A nanobody against a bacterial plasmid stabilization protein

The surface this nanobody covered on its target, a bacterial plasmid stabilization protein, had two parts. One was a beta strand near the N terminus, its backbone available for hydrogen bonds. The other was a helical face running from a pair of lysines, past alanine and methionine, to acidic and polar side chains.

Target sequence: MRRIIFSDSATSNVLRLRRFLAKESPVAAKKAAALIMDAANHLIENPFIGKPVNNMLHYRDLLTRFGVGGYVLRYRVHMEIIYIVHVRHYREEDFKSK

Starting nanobody: EVQLVESGGGVVQPGGSLRLSCAASGFPVSSKSMYWYRQAAGIERELIASIVIVGPTKYVDSVKGRFTISRDNSENTMYLQMNSLRAEDTGLYYCATFMMEGNTLFKVWGQGTLVTVSS

Folding the sequences together gives this model.
């Protein structure tokens, strides 16, 4: 069965998003974390559902939308492991250096 | 410890109904997304229904309109109501959730409950 590994950068991204949301609503922060994990779980079943990233060979972006919100998970697949390398809210700036 | 125990499987005729239960322990069923899978002989497990914290329930096309996923927070149990059962619905039905340990996300499975649809 496939596994998902969050990089240090992706972990930091998730923590930053949760802290930002928790300032206004601890419930919203908990929901955001859950939405990100649900999106990642879909990759276990269908690793190639994300869109290829221009100029980044082997990387894909999975957009998950919920109402007016949503998150982008940037990942790559290697054998039975899916590496999540970045996570952002879909309205944030595009990903920078990794 | 997180555990999932499925029950409610059995032998039914085509067109019949069954309700499967997934009793959870170690976490509230309202706190995690939960899933139903099935596995027919010789085939990989197939995700058939999901109930998420935020968003609509989802179903694979072959069960839409026939199966309904739900949960009961007071019983800490997820359910799958299966109606209009067909021979191709025969298989071992699993519930699942996911856990995070360190930076690794992985699934936790129940042992499964067998559903047999036959005349």
């Amino acid at each position: 069965m496939r596994r998902i590994i969050f990089s240090d950068s992706a972990t930091s991204n998730v923590l930053r998003l949760r802290r930002f949301l928790a300032k206004e609503s601890p419930v919203a922060a908990k929901k955001a974390a859950a939405l990100i994990m649900d999106a990642a779980n879909h990759l276990i079943e269908n690793p190639f559902i994300g869109k290829p990233v221009n100029n980044m060979l082997h990387y894909r972006d999975l957009l998950t939308r919920f109402g007016v919100g949503g998150y982008v998970l940037r990942y790559r697949v290697h054998m039975e492991i899916i590496y999540i390398v970045h996570v952002r809210h879909y309205r944030e700036e595009d990903f920078k250096s990794k | 410890e997180v555990q999932l125990v499925e029950s409610g499987g059995g032998v039914v005729q085509p067109g019949g109904s069954l309700r499967l239960s997934c009793a959870a322990s170690g976490f509230p069923v309202s706190s995690k997304s939960m899933y139903w899978y099935r596995q027919a002989a010789g085939i990989e497990r197939e995700l058939i229904a999901s109930i998420v914290i935020v968003g609509p329930t989802k179903y694979v096309d072959s069960v839409k309109g026939r199966f309904t996923i739900s949960r009961d927070n007071s019983e800490n149990t997820m359910y799958l109501q299966m109606n209009s059962l067909r021979a191709e619905d025969t298989g071992l039905y699993y519930c699942a959730t996911f856990m995070m340990e360190g930076n690794t996300l992985f699934k936790v499975w129940g042992q499964g409950t067998l559903v047999t649809v036959s005349s």

The binder's CDR3 loop lay along the strand and reached across to the helix, which also met CDR1, CDR2 and part of the framework. Residues are numbered sequentially along each chain, not by an antibody scheme. Every structure, gain, loss and neutral result here was a computational estimate, not a measurement. Each candidate was built on and compared with the reference, meaning the best design so far.

Y35R with N103I, written here as Y35->R and N103->I, appeared to have no effect on predicted binding. In CDR1, tyrosine had hydrogen bonded to the target's D38 and N41, whereas arginine formed a salt bridge with its E45. In CDR3, isoleucine kept the backbone hydrogen bond to target F6 and rested against I5 and F6. The exchanges may have balanced out, and the start remained the reference.

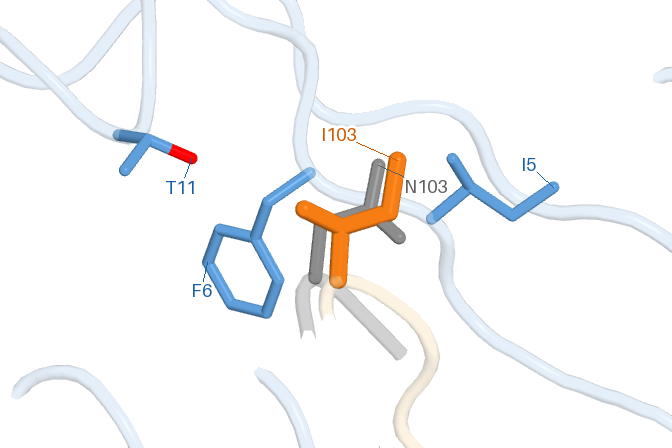
N103->I beside target I5, F6 and T11, with the old side chain gray, the new one orange and target residues blue. Dashes in these pictures mark polar contacts in a single prediction; the discussion ignores those that don't recur across predictions.

The combination of I53->D, N103->W and L105->W was worth a look, because it impaired predicted binding. The binder's I53 had leaned on target A34, and its L105 on target I4 and A40. No reliable bound arrangement emerged, so an unwelcome charge and crowding by the tryptophans were only possible explanations.

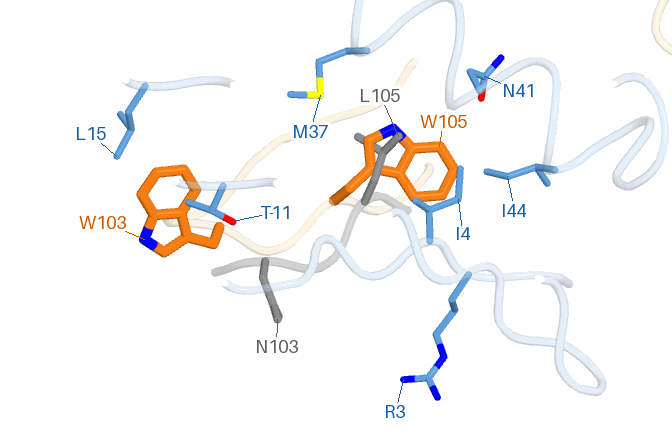
L105->W and N103->W laid onto the reference pose, near target I4, T11, M37 and I44.

For M100->F, L105->D and K107->L, the computed verdict was detrimental, and the complex could not be modelled with confidence. M100 had touched the target's F6 and M37, and K107 had paired with its E45. Losing that salt bridge could have hurt, as could putting a carboxylate in leucine's greasy site.

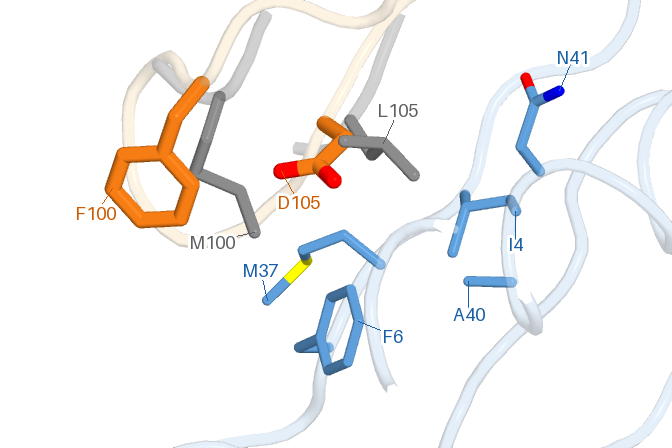
L105->D and M100->F laid onto the reference pose, near target I4, F6, M37 and A40.

T104->Q alone appeared to weaken predicted binding. Threonine had rested against target R3, while the glutamine variant had no dependable placement. Threonine branches close to the backbone and favors extended conformations, so it may have helped CDR3 line up with the strand.

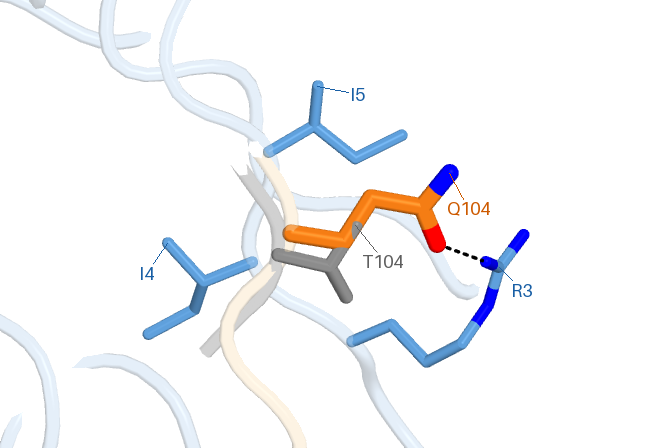
T104->Q beside target R3, I4 and I5.

S33->N, V52->T and P56->D merited attention, because together they improved predicted binding. Serine had only grazed target D38, but asparagine hydrogen bonded to the backbone of target A34. Position 52 shifted its packing from D38 to A34, and aspartate formed a salt bridge with target K31 where proline had made no lasting contact. The new polar links plausibly helped, though their shares could not be separated. This candidate became the reference.

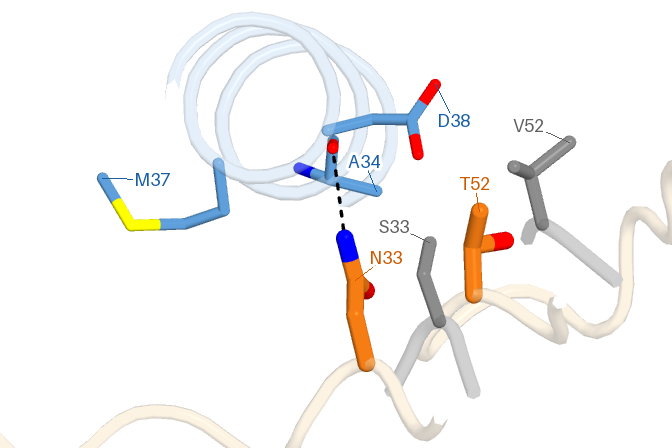
S33->N and V52->T beside target A34, M37 and D38.

The computed verdict on I53->T with F106->W was beneficial, and both were carried forward. The contacts did not explain why. Threonine only brushed the target's K30 and A34, against which isoleucine had packed, and tryptophan skimmed its R2 and R3 much as phenylalanine had skimmed R3.

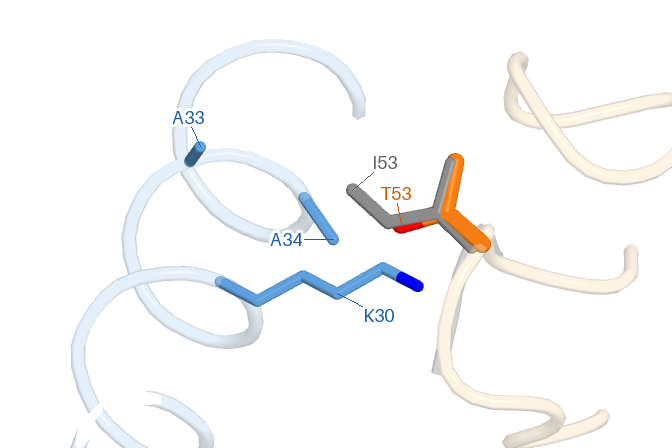
I53->T beside target K30, A33 and A34.

Y35->R with F98->Y appeared to impair modelled binding. This time arginine reached the target's D38 and H42, while the binder's K58 lost its own salt bridge to D38, suggesting competition for one carboxylate. The binder's Y37 also lost its hydrogen bond to target N41, and position 98 traded packing on target A40 and I44 for M37.

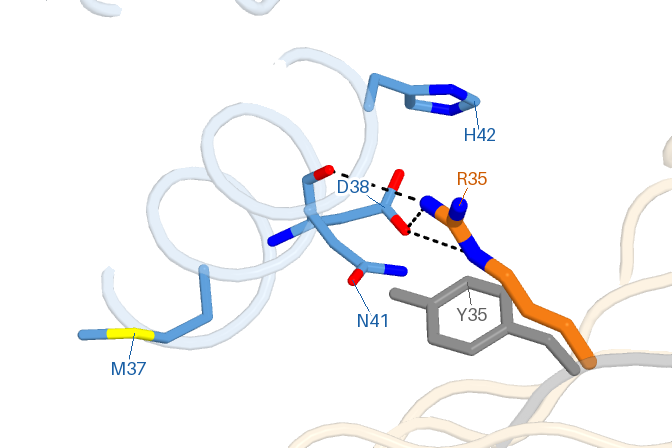
Y35->R beside target M37, D38, N41 and H42.

N103->R was worth a look, because it hardly moved predicted binding. Arginine preserved asparagine's hydrogen bonds to the backbone of target F6 and added a salt bridge to target D8. Such a pair may gain little more than it pays to shed water. The reference kept its asparagine.

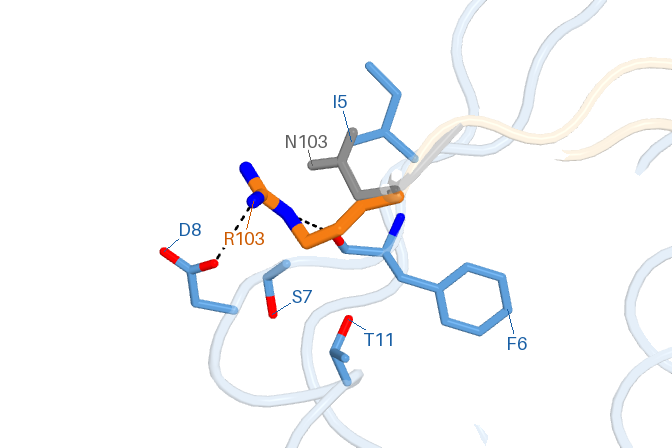
N103->R beside target F6, S7 and D8.

For D56->K with T104->V, the prediction came back detrimental. Valine sat against target R3 just as threonine had. The clearer change was at 56, where reversing the charge removed the salt bridge to target K31 and left lysine just brushing target F66. That loss was a plausible cause, though the missing threonine hydroxyl could also have mattered.

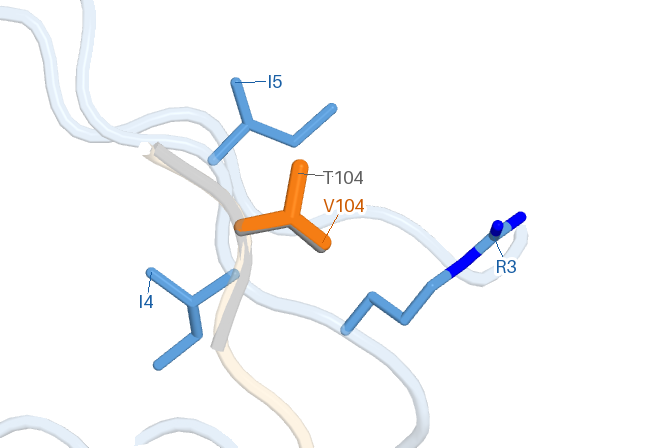
T104->V beside target R3, I4 and I5.

T52->R, D56->G and T104->R appeared to impair predicted binding severely. The binder's R52 paired with target D38 while its K58 lost that partner, and glycine gave up the bridge to target K31. At 104, threonine's packing against target R3 gave way to two positive charges close together, which probably repelled.

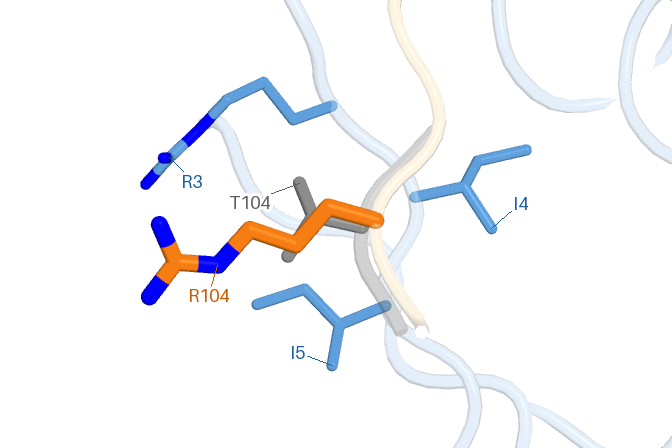
T104->R beside target R3, I4 and I5.

Y35->V deserved attention, because on its own it sharply reduced predicted binding and left no trustworthy model of the complex. Tyrosine had lain against target N41 and hydrogen bonded to target D38. Valine lacks a hydroxyl and was presumably too short to reach across to the helix.

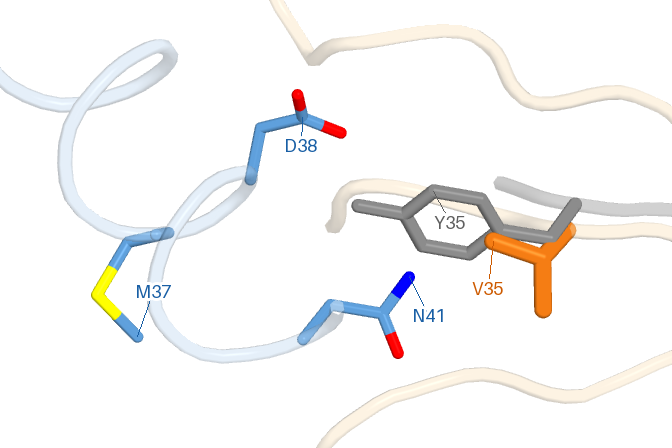
Y35->V beside target M37, D38 and N41.

With N33->D, Y35->T and V54->K, the computed verdict was strongly detrimental, and the binder's placement was uncertain. Besides shortening residue 35, the mutations replaced the amide bonded to target A34 with an acid, and put a positive charge where valine had touched target K30 and K31. Any of these could have contributed.

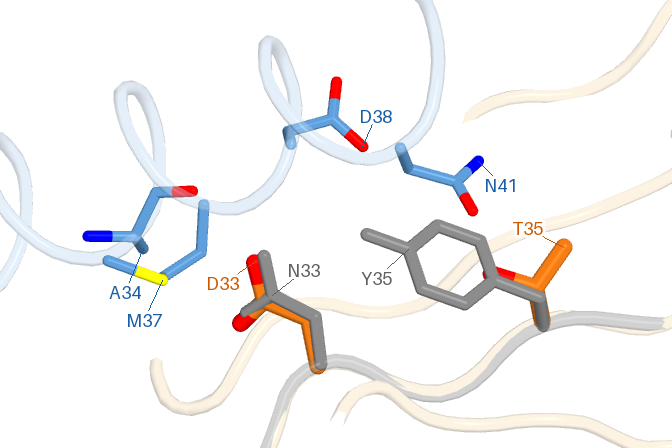
N33->D and Y35->T laid onto the reference pose, near target A34, D38 and N41.

N33->W with T53->D appeared to weaken modelled binding greatly. Tryptophan lay against the target's A34 and D38 but lost asparagine's hydrogen bond. Aspartate gained a salt bridge to target K30, yet the binder's V54 came away from K30 and K31, and its D56 lost K31 too. Bulk at 33 or the new pairing may have displaced CDR2.

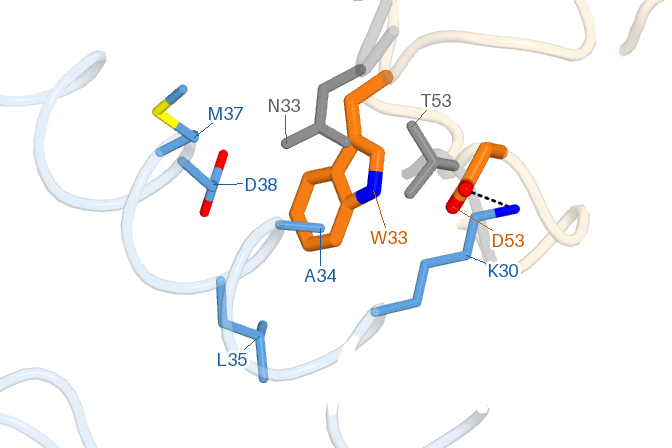
N33->W and T53->D beside target K30, A34 and D38.

D56->Y with K58->R was worth examining, because it lowered predicted binding despite adding contacts. Tyrosine hydrogen bonded to the target's K31 and packed against its K31 and F66. Arginine kept the bridge to target D38 and reached the backbone of target R65. The lost charge pair at 56 may have outweighed these additions.

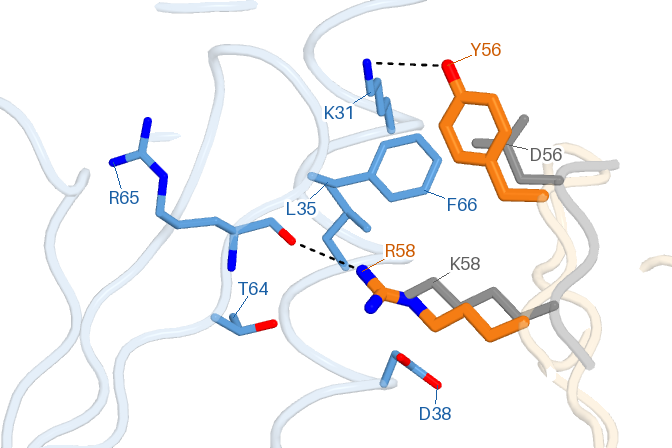
K58->R and D56->Y beside target K31, D38, R65 and F66.

The prediction for L105->V with W106->L was strongly detrimental, with no convincing bound structure. L105 had made a backbone hydrogen bond to target I4 while touching both I4 and M37, whereas W106 had only skirted the target. Shortening the link between strand and helix seemed the likelier cause, although W106 might have supported the loop's shape.

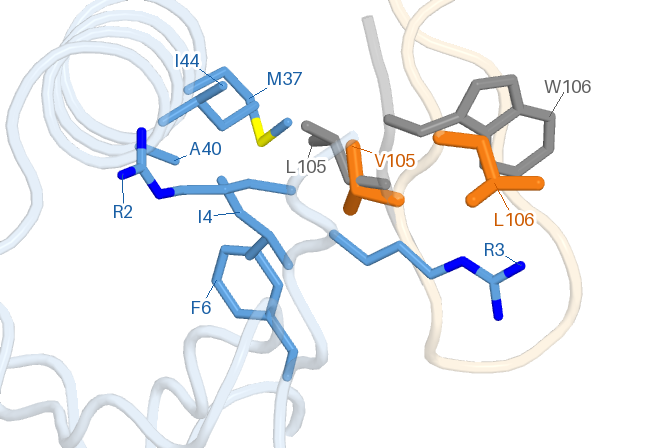
L105->V and W106->L beside target R2, R3, I4 and M37.

Y35->T, N103->I and W106->E appeared to impair predicted binding heavily, and the new contacts could not be established. Isoleucine at 103 had already held the bond to target F6 in a neutral candidate. Suspicion therefore fell more on losing tyrosine's hold on target D38 and N41, with the glutamate's part unknown.

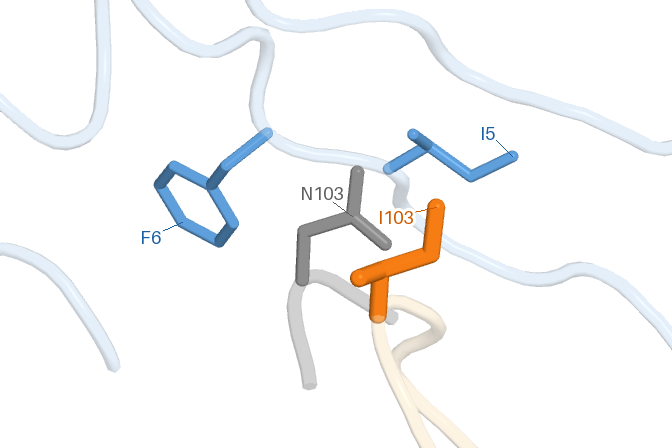
N103->I laid onto the reference pose, near target I5 and F6.

F98->L was worth a look, because it greatly improved predicted binding. Phenylalanine had sat against the target's A40, N41 and I44, while leucine settled against its M37, A40 and N41. A smaller, more flexible hydrophobic side chain probably fitted this stretch of helix better than a flat ring. This candidate became the reference.

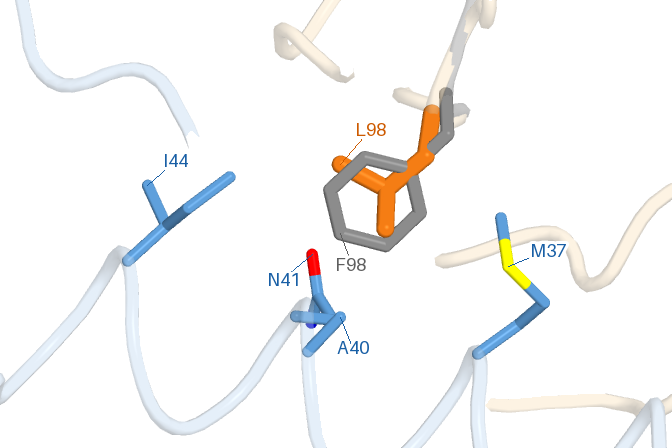
F98->L beside target M37, A40, N41 and I44.

For T53->I with N103->Q, the computed verdict was inconsequential, and neither was kept. Isoleucine restored packing against target K30 and A34, while glutamine retained the bonds to target F6 and added a hydrogen bond to target D8. Both positions seemed to allow some latitude, unless opposing effects had cancelled.

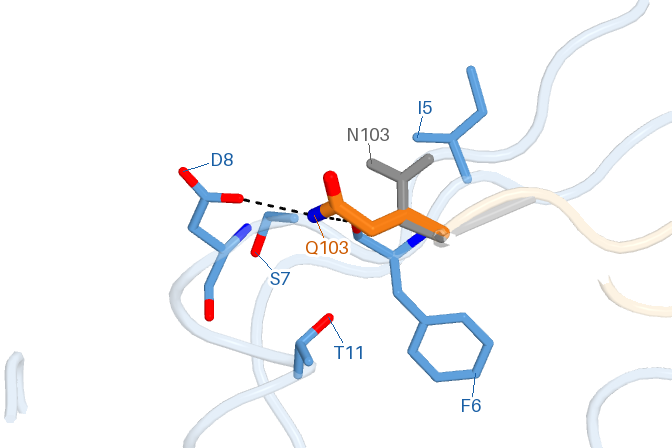
N103->Q beside target F6, S7 and D8.

Y35->L with K107->L appeared to cut predicted binding steeply. Leucine at 35 still touched target N41 but could not hydrogen bond to D38. Leucine at 107 lay against target I44, giving up lysine's hydrogen bond to N41 and salt bridge to E45. Hydrophobic contact seemed a poor substitute on this polar part of the helix.

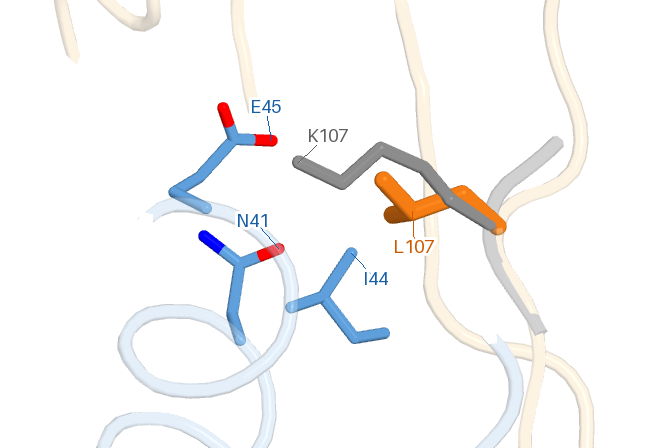
K107->L beside target N41, I44 and E45.

The best design overall was the F98->L candidate, which also carried S33->N, V52->T, I53->T, P56->D and F106->W. It was predicted to bind far better than the start, through a confidently modelled interface.

Final nanobody: EVQLVESGGGVVQPGGSLRLSCAASGFPVSSKNMYWYRQAAGIERELIASITTVGDTKYVDSVKGRFTISRDNSENTMYLQMNSLRAEDTGLYYCATLMMEGNTLWKVWGQGTLVTVSS

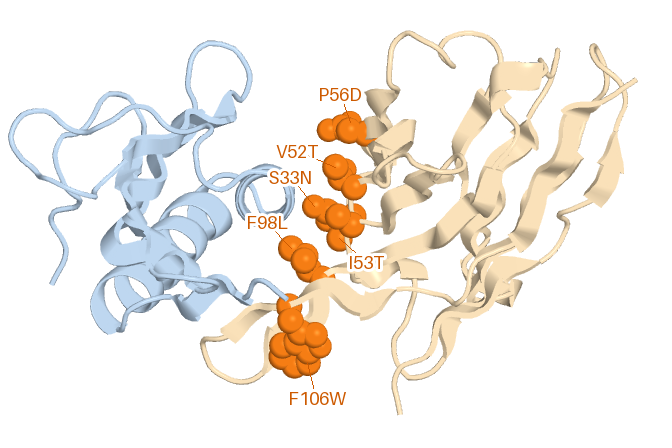
The whole final complex, with the target pale blue, the binder pale orange and side chains that differ from the start as orange spheres.

Along the target's strand, the predictions favored backbone pairing from binder positions 103 and 105 to target F6 and I4. Position 103 accepted several side chains, and reaching target D8 brought no clear gain. Threonine at 104 and leucine at 105 were best left alone, as every candidate that changed either fared worse.

On the helix, the predictions favored leucine over an aromatic ring at binder position 98, against target M37, A40 and N41. Around it they favored polar partners: the binder's Y35 and K58 for target D38, its Y37 and K107 for target N41 and E45, and its N33 for the backbone of target A34. Near target K30 and K31, the best designs had valine at 54 and aspartate at 56, although the aspartate was never tested alone and its salt bridge was not among the final model's contacts.

The changes to avoid were shortening Y35 and, judging from combined mutations, placing positive charge near target R3 or K31, adding a rival to the binder's K58 at target D38, and trading polar pairs on the helix for hydrophobic contact.